# An antibody interface with a DUF2147 protein

The target was a DUF2147 domain-containing protein from Gammaproteobacteria, and the binder was an antibody Fv.

Target sequence: MKMPLISTSLSVLCGLLLLTTAQAADPHSPVGQWKTIDDKSGKPKSIVQITEDNGILTGKIVELLEGAAEKTCSKCEGNLQDKPLVGMRILWDLKKDGDEWIDGKIFNPADGGTYTSKAKLSSNGKTLEVTGKWMFFSKQQQWQRVN

Starting design: VH: EVQLQESGPSLVKPSQTLSLTCSVTGDSVTSGIWSWIRKFPGNKLEYMGYISYDGETNYHPSLKSRISITRDTSKNQYYLQLNSVTTEDTATYYCASVRKPVWGAGTTVTVSS VL: DIVLTQSPATLSVTPGDSVSLSCRASQSVDDDLHWYQQKSHESPRLLIKYASTRLSGIPSRFSGSGSGTDFTLSINSVETEDFGMYFCQQSQTSSPTFGGGTKLEIK

Predicted complex (target, then binder):
Amino acid sequence: MKMPLISTSLSVLCGLLLLTTAQAADPHSPVGQWKTIDDKSGKPKSIVQITEDNGILTGKIVELLEGAAEKTCSKCEGNLQDKPLVGMRILWDLKKDGDEWIDGKIFNPADGGTYTSKAKLSSNGKTLEVTGKWMFFSKQQQWQRVN
Amino acid sequence: EVQLQESGPSLVKPSQTLSLTCSVTGDSVTSGIWSWIRKFPGNKLEYMGYISYDGETNYHPSLKSRISITRDTSKNQYYLQLNSVTTEDTATYYCASVRKPVWGAGTTVTVSS
Amino acid sequence: DIVLTQSPATLSVTPGDSVSLSCRASQSVDDDLHWYQQKSHESPRLLIKYASTRLSGIPSRFSGSGSGTDFTLSINSVETEDFGMYFCQQSQTSSPTFGGGTKLEIK
């Protein structure tokens, strides 16, 4: 949807086209913003911001999109019951191991569960394959880089 | 507290369909992941499949042609169907919540003519 | 399918003994290996998830270790309620499998 070729400096003045480039995310790092897709509807569900501290990744929901079913976590328990999804940490403790990030956790607000997670970046850096596993359950999602 | 109870026939004839019900209390079948596992004579456990909170299913490849897992959210139940059974399907069948986790007590099904 | 081989098949001990149960995978399952206990006439109970993480309410005498292909469940000072079957289970693949079990019985 978004391809920022030109930013705000495209004003009326003649003769000079100013091209501003968004600060490019490192295509070899999961750090940045990622769009998630609701599997049933196929619509964008959220924007997740991944950050790094001392080689460990953390991901938080920073925006909800049209595919989001709820704005709060109705299926959460304890201190997360009915808390806003925006600002919620959903991915943490991922550490790099070769071409993957492993031994992390992912929280799924749709069922209130925390799962062991790993992530793998596509070779062009535009897709992040995020896996959650527990016992018999395993689910993969493909997150699309926003920036 | 979450509790699961299996129910269904204890005897099924070869070539018939085995149908089992898991009744869930203390949680909703629309919240979490709900599985079926069986234990054969000789203590061999086999994962069969699950149905997740959004209705998505996953089946063990060896059973995929014969298995169906469904749910009825108004009754808070989920179901196992296993088609074309043989005596090798004789087992104790368990339903299990993945999230807590907790297993039902199991129900023994014998396939015999 | 990934084959999980548990050894020994039967382990006879006196309460108070410390024991180790082995689970070997036919290929690496990383840390996607879990341990269950099933006592007579009861449903299985998950003890250890992800090789070494003990579930809430499981006594500290149970511990798990290992990664890749070789895993161990240890019980420090076996108690009478610990007798029963123990199973390992891998979830590395979309076709999860169980080991054949180890029976822990009183000597």

The site spanned strands and loops. It included a hydrophobic stretch, W134, M135, F136 and F137, flanked by K133 and K139. Around it lay Y115, N108, A110 and the charged loop residues K40, K75, E77 and D111.

Binder residues are marked HC (heavy chain) or LC (light chain), and unmarked residues belong to the target. Numbering is sequential along each chain, not an antibody scheme. All structures and outcomes were predicted rather than measured, and real binding may differ. Each mutant was made from and compared with the incumbent, the best design so far.

## The CDR2 loops and the polar rim

Mutant 1, HC Y53H, was predicted to bind about as well as the starting design. The CDR-H2 tyrosine had rested against A110 and D111 and hydrogen-bonded to N108. Histidine covered the same patch but bonded to the backbone of A110, suggesting that either polar ring suited this loop. Elsewhere, the hydrogen bond from HC Y50 to the S138 backbone disappeared. The change was not kept.

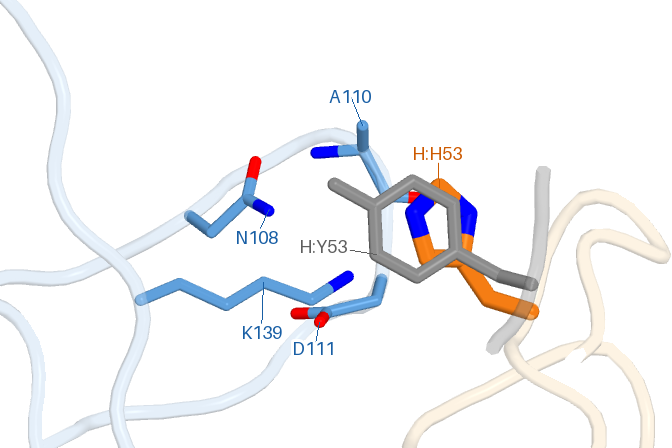
HC Y53H beside N108, A110 and D111, with the old side chain in gray, the new one in orange and target residues in blue. Throughout, dashed lines are the polar contacts of just the one model drawn; the description keeps to bonds found in a majority of the models.

Mutant 2, HC Y50E + LC Y50W, had weaker predicted binding and was set aside. HC Y50 had lain against F136 and F137, while LC Y50, in CDR-L2, had contacted T116 and W134 and bonded to the K133 backbone. The mutant could not be placed reliably, so its contacts were unknown. A carboxylate beside phenylalanines would plausibly be costly, but neither change was tested alone.

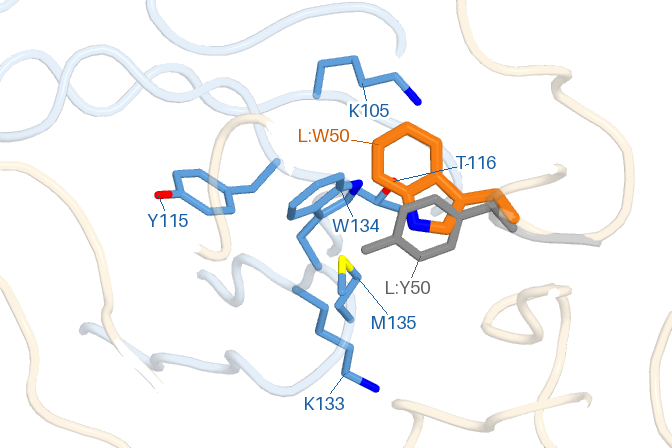
LC Y50W, laid onto the earlier design's pose, near T116, K133, W134 and M135.

Mutant 3, LC Q92E, left predicted binding essentially unchanged. This CDR-L3 residue kept its backbone hydrogen bond to K133, and its side-chain hydrogen bond to that lysine became a salt bridge. However, HC E56 lost its bridge to K139. That loss, or the cost of stripping water from a charge, may have offset the new pairing. Glutamine stayed.

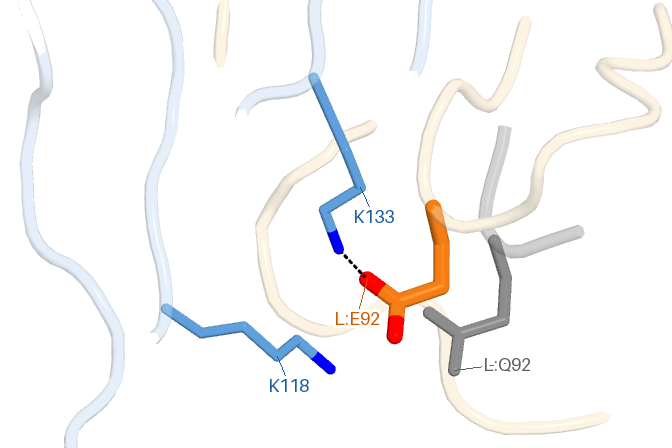
LC Q92E with the target lysines K118 and K133.

Mutant 4, HC S31L, was expected neither to help nor to hurt. The CDR-H1 serine had touched K75, and leucine reached D111 as well. Meanwhile HC I33 lost contact with Y115, and HC D54 lost its salt bridge to K139. The larger side chain seemed to redistribute contacts without net benefit, and the starting design remained the incumbent.

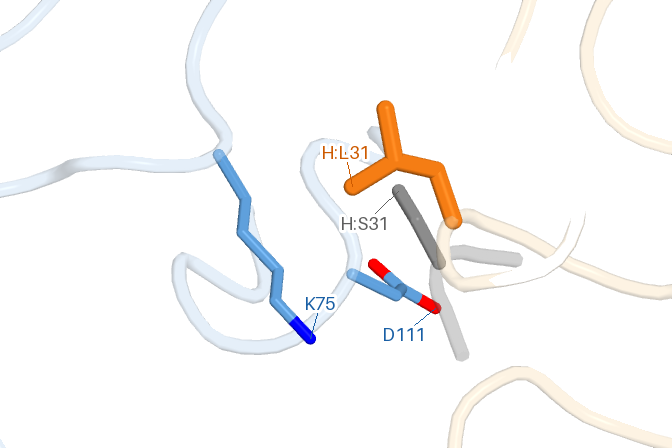
HC S31L next to K75 and D111.

## Across the heavy-chain loops

Mutant 5, HC Y50S + HC D54E + HC R99S, was predicted to bind more weakly and was dropped. In the incumbent, HC Y50 met F136 and F137, HC D54 paired with K139, and HC R99, in CDR-H3, formed a salt bridge with E77 and a hydrogen bond to the D111 backbone. No dependable arrangement emerged for the mutant. The serines were probably too short to replace the ring and the arginine, though the cost could not be divided among the changes.

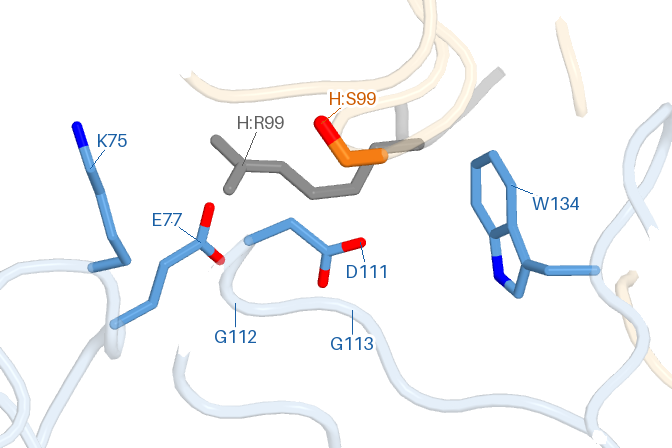
HC R99S near E77, D111, G113 and W134.

Mutant 6, HC Y53Q + HC D54Y + HC R99S, was expected to hurt binding and was not kept. It removed the ring lying on A110 and D111, along with the charges that had paired with K139 and E77. Its position on the target was too uncertain to read new contacts. Because HC Y50 was intact, the result suggested that these other positions also mattered, at least collectively.

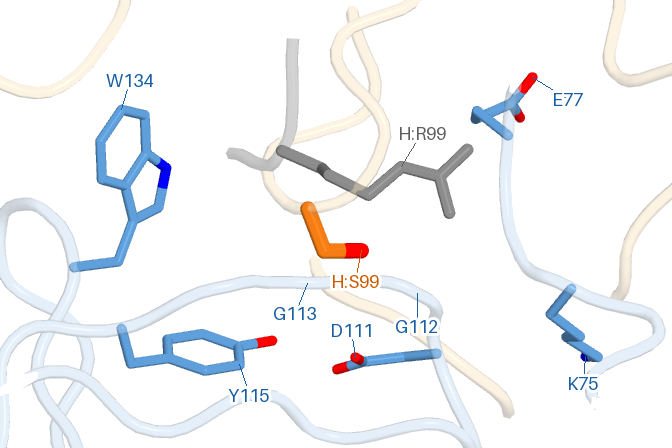
HC R99S with K75, E77, D111 and Y115.

Mutant 7, HC S31G, was predicted to bind more tightly and became the incumbent. Serine had leaned on K75, whereas glycine only grazed K75 and D111. Elsewhere LC H34 gained contact with M135 and an unfavorable approach between LC D31 and D103 disappeared, although HC R99 lost its bridge to E77. The local contacts did not explain the gain. Glycine's backbone freedom may have let the Fv settle differently.

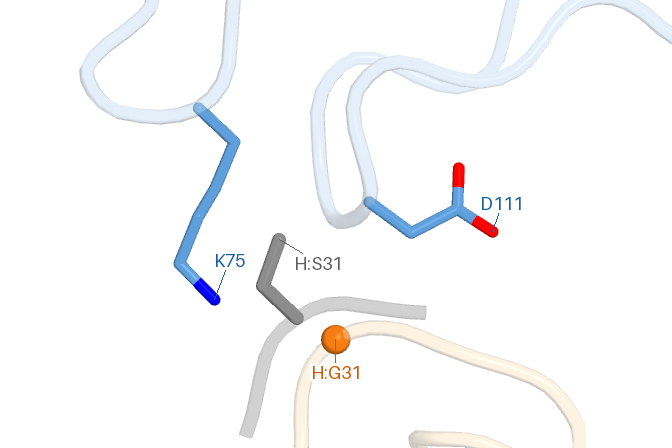
HC S31G beside K75 and D111.

Mutant 8, HC G31R, made no appreciable difference to predicted binding. Unlike glycine, arginine lay along K75 and D111, bonded to the K75 backbone and formed a salt bridge with E77. Against this, HC D27 came close to the similarly charged E77, HC I33 left Y115, and HC D54 lost its bridge to K139. Gains and losses apparently balanced, and glycine was retained.

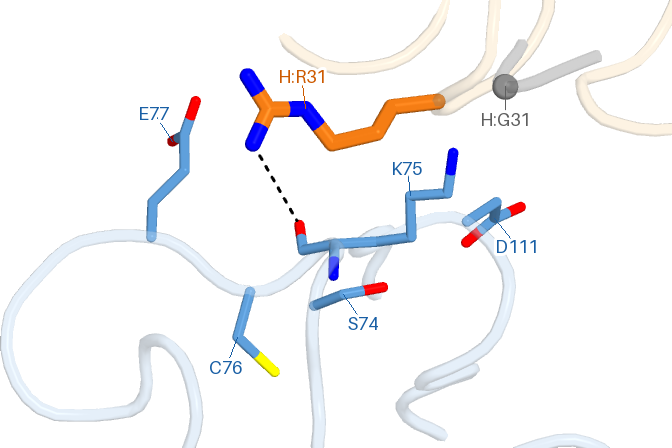
HC G31R among K75, E77 and D111.

Mutant 9, HC Y50Q, was predicted to bind far more weakly and was rejected. Tyrosine had pressed against F136 and F137 and bonded to the S138 backbone; with glutamine, no trustworthy complex was obtained. This single change isolated the importance of the position. The aromatic surface was probably the main loss, since mutants 1 and 4 had given up the S138 bond without an overall penalty.

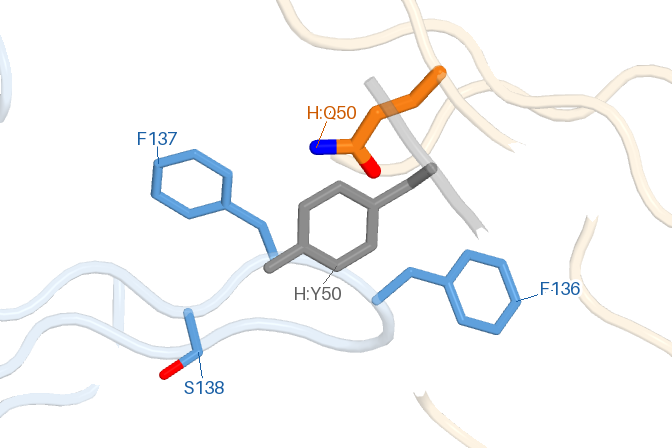
HC Y50Q with F136, F137 and S138.

For mutant 10, HC G31P, predicted binding was weaker, so glycine stayed. Proline sat against D111 but no longer brushed K75. Size alone was an unlikely cause, because the much larger arginine had been tolerated. More plausibly, proline's constrained backbone and missing amide hydrogen did not suit this part of CDR-H1.

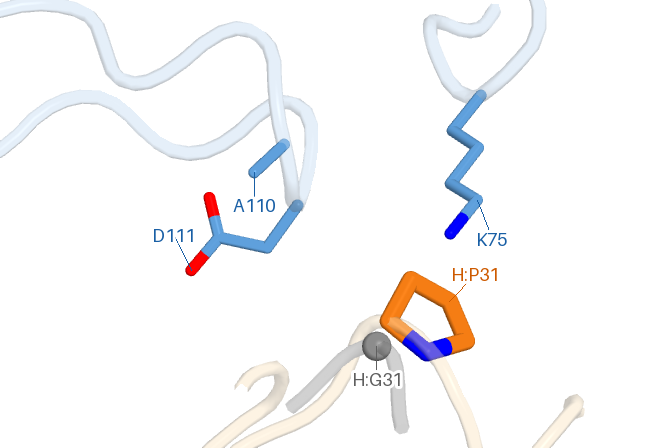
HC G31P near K75, A110 and D111.

## Around the hydrophobic stretch

Mutant 11, LC S91G + LC P96I, was predicted to bind worse and was discarded. In the incumbent's CDR-L3, LC S91 contacted M135 and used its backbone to hydrogen-bond to K133. Glycine kept only a glancing contact with K133, while isoleucine met F136 as proline had. Lost packing against M135 was one possible cause, and a loop less firmly shaped without its proline was another.

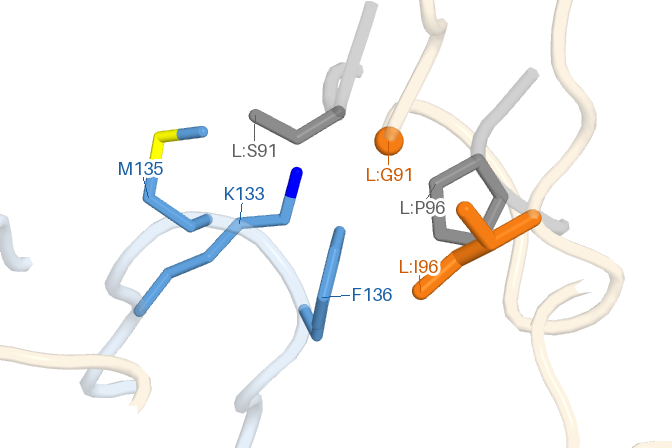
LC S91G + LC P96I beside K133, M135 and F136.

Mutant 12, LC S91T, had stronger predicted binding and became the incumbent, carrying HC S31G with it. Threonine preserved the backbone bond to K133 and the contact with M135, and it also reached F136. Threonine is serine with an added methyl group, and that small nonpolar addition probably filled space beside the target's hydrophobic side chains.

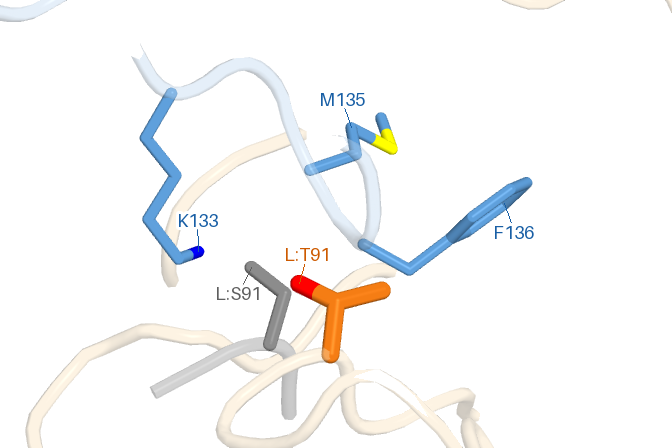
LC S91T with K133, M135 and F136.

Mutant 13, HC I33Y + HC V98L + LC Y50N, was expected to hurt binding greatly and was not carried forward. HC Y33 kept isoleucine's contacts with Y115 and F137 and added a hydrogen bond to D111. HC L98 reached beyond valine's partner, F136, to W134 and F137. In contrast, LC N50 lost the tyrosine's bond to the M135 backbone and found no stable partner, and HC K100 lost its salt bridge to E77. Those losses, or crowding by the larger heavy-chain residues, may have outweighed the added contacts, but no single change could be blamed.

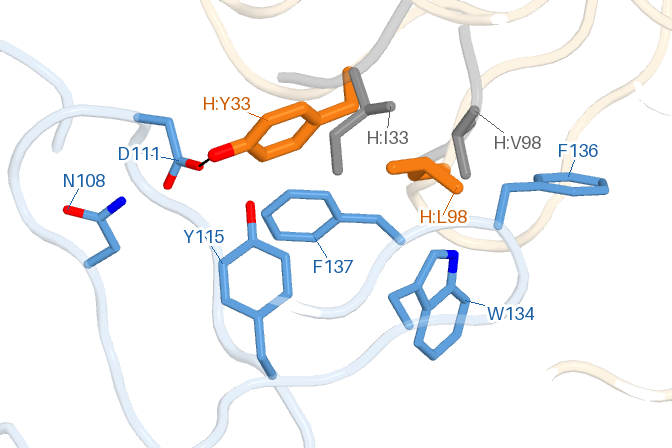
HC I33Y + HC V98L among D111, Y115, W134, F136 and F137.

## The heavy chain between the charged loops and the aromatic patch

Mutant 14, HC G31R + HC E56D, was predicted to bind better, and both changes entered the incumbent. Arginine again replaced glycine's faint contacts by lying along K75 and D111, bonding to the K75 backbone and pairing with E77. In CDR-H2, glutamate had hardly reached K139, whereas the shorter aspartate formed a salt bridge with K40. Arginine alone had been neutral in an earlier incumbent, which pointed toward the aspartate or the combination, but HC E56D was never tested by itself.

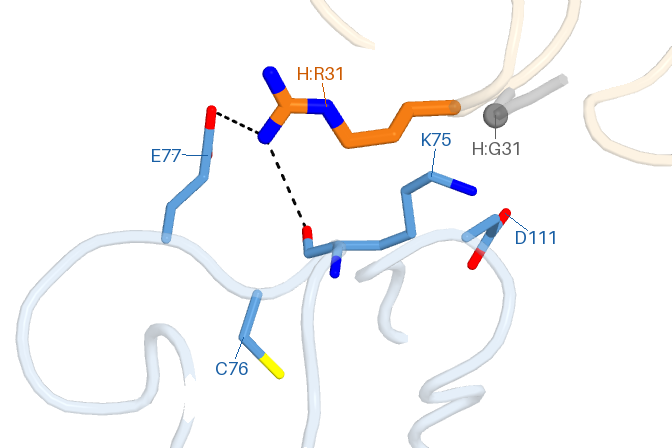
HC G31R next to K75, C76, E77 and D111.

With mutant 15, HC S52Y, predicted binding stayed about the same. The CDR-H2 serine had only skimmed F137. Tyrosine fitted against Y115, F137 and K139 and hydrogen-bonded to D111 and Y115, while neighboring HC Y53 lost its bond to K139. There was evidently room for a ring, but the contacts did not explain why it brought no gain. The incumbent was unchanged.

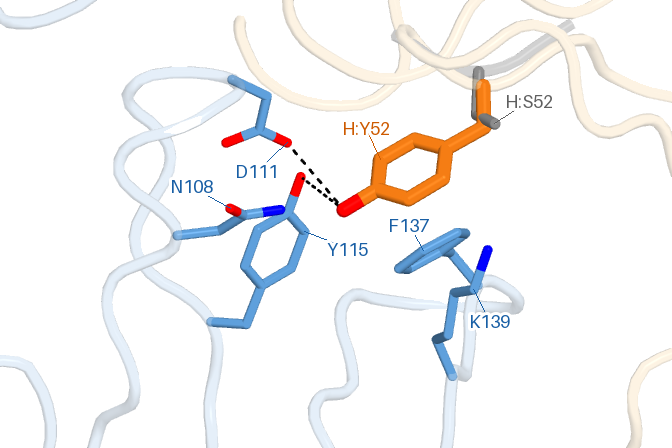
HC S52Y among D111, Y115, F137 and K139.

Mutant 16, HC S52Y + HC R99N + HC P101L, was predicted to bind more tightly and took over as the incumbent. HC Y52 again bonded to D111 and met F137 and K139. HC R99 had lain against G113 and W134 and bonded to the T114 backbone; asparagine bonded to Y115 instead. HC P101 had lacked a consistent partner, whereas leucine nestled against W134 and M135. Since the tyrosine alone had been neutral, the gain appeared to need at least one CDR-H3 change. Better cover for the hydrophobic stretch was a plausible reason, though the two were not separated.

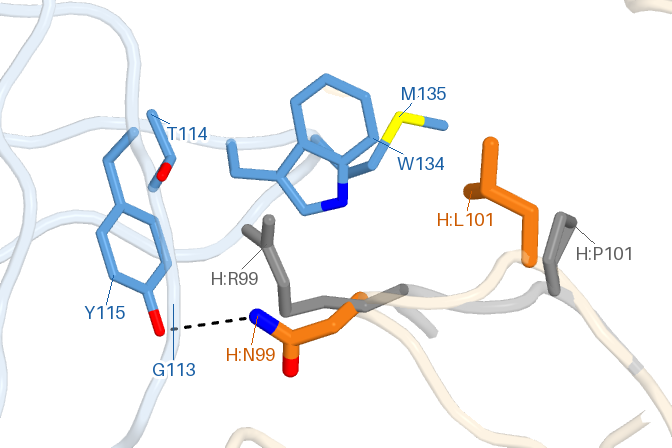
HC R99N + HC P101L with T114, Y115, W134 and M135.

Mutant 17, HC Y50G + HC Y52R, had much weaker predicted binding and was rejected. Glycine gave up the contacts with F136 and F137. Arginine still touched F137, but it lost the hydrogen bond to D111 and put a positive charge near K139. CDR-H1 also lost backbone bonds to K75 and D111. The result agreed with mutant 9 on the value of HC Y50, and charge repulsion may have added to the damage.

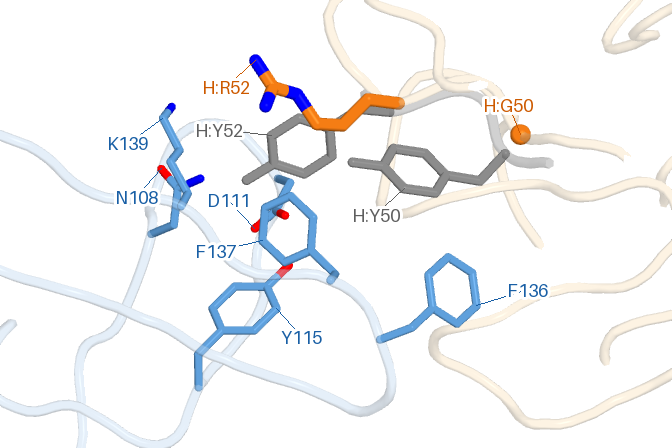
HC Y50G + HC Y52R near D111, F136, F137 and K139.

## The interface as a whole

The best design was mutant 16, which was predicted to bind far more tightly than the starting design and had a confidently modelled interface. Relative to the start, it carried HC S31R + HC S52Y + HC E56D + HC R99N + HC P101L + LC S91T.

Final design: VH: EVQLQESGPSLVKPSQTLSLTCSVTGDSVTRGIWSWIRKFPGNKLEYMGYIYYDGDTNYHPSLKSRISITRDTSKNQYYLQLNSVTTEDTATYYCASVNKLVWGAGTTVTVSS VL: DIVLTQSPATLSVTPGDSVSLSCRASQSVDDDLHWYQQKSHESPRLLIKYASTRLSGIPSRFSGSGSGTDFTLSINSVETEDFGMYFCQQTQTSSPTFGGGTKLEIK

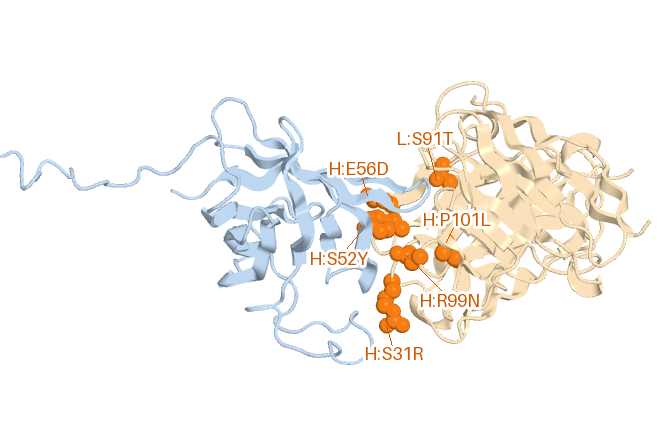
The whole final complex, with the target in pale blue, the binder in pale orange and side chains that differ from the start as orange spheres.

The predictions favored a binder that enclosed W134 through F137 with aromatic and nonpolar groups. The clearest evidence supported tyrosine at HC 50, against F136 and F137, and threonine at LC 91, against M135 and F136. HC I33, HC Y47, HC V98, HC L101, LC Y50 and LC P96 added to that surface, although their individual contributions were not isolated.

Around this core, the favored design offered complementary polar groups: HC D56 for K40, LC D32 for K133, HC K100 for E77, HC Y52 for D111 and HC N99 for Y115. The rim allowed some choice, with glycine or arginine at HC 31, tyrosine or histidine at HC 53, and glutamine or glutamate at LC 92.

The predictions disfavored removing the HC Y50 ring or placing proline at HC 31. Less certainly, because the changes came in combinations, they argued against replacing LC Y50, shrinking LC 91 to glycine or putting a positive charge at HC 52 beside K139. Added contacts often left predicted binding no stronger, so each had to be weighed against what the rest of the interface gave up.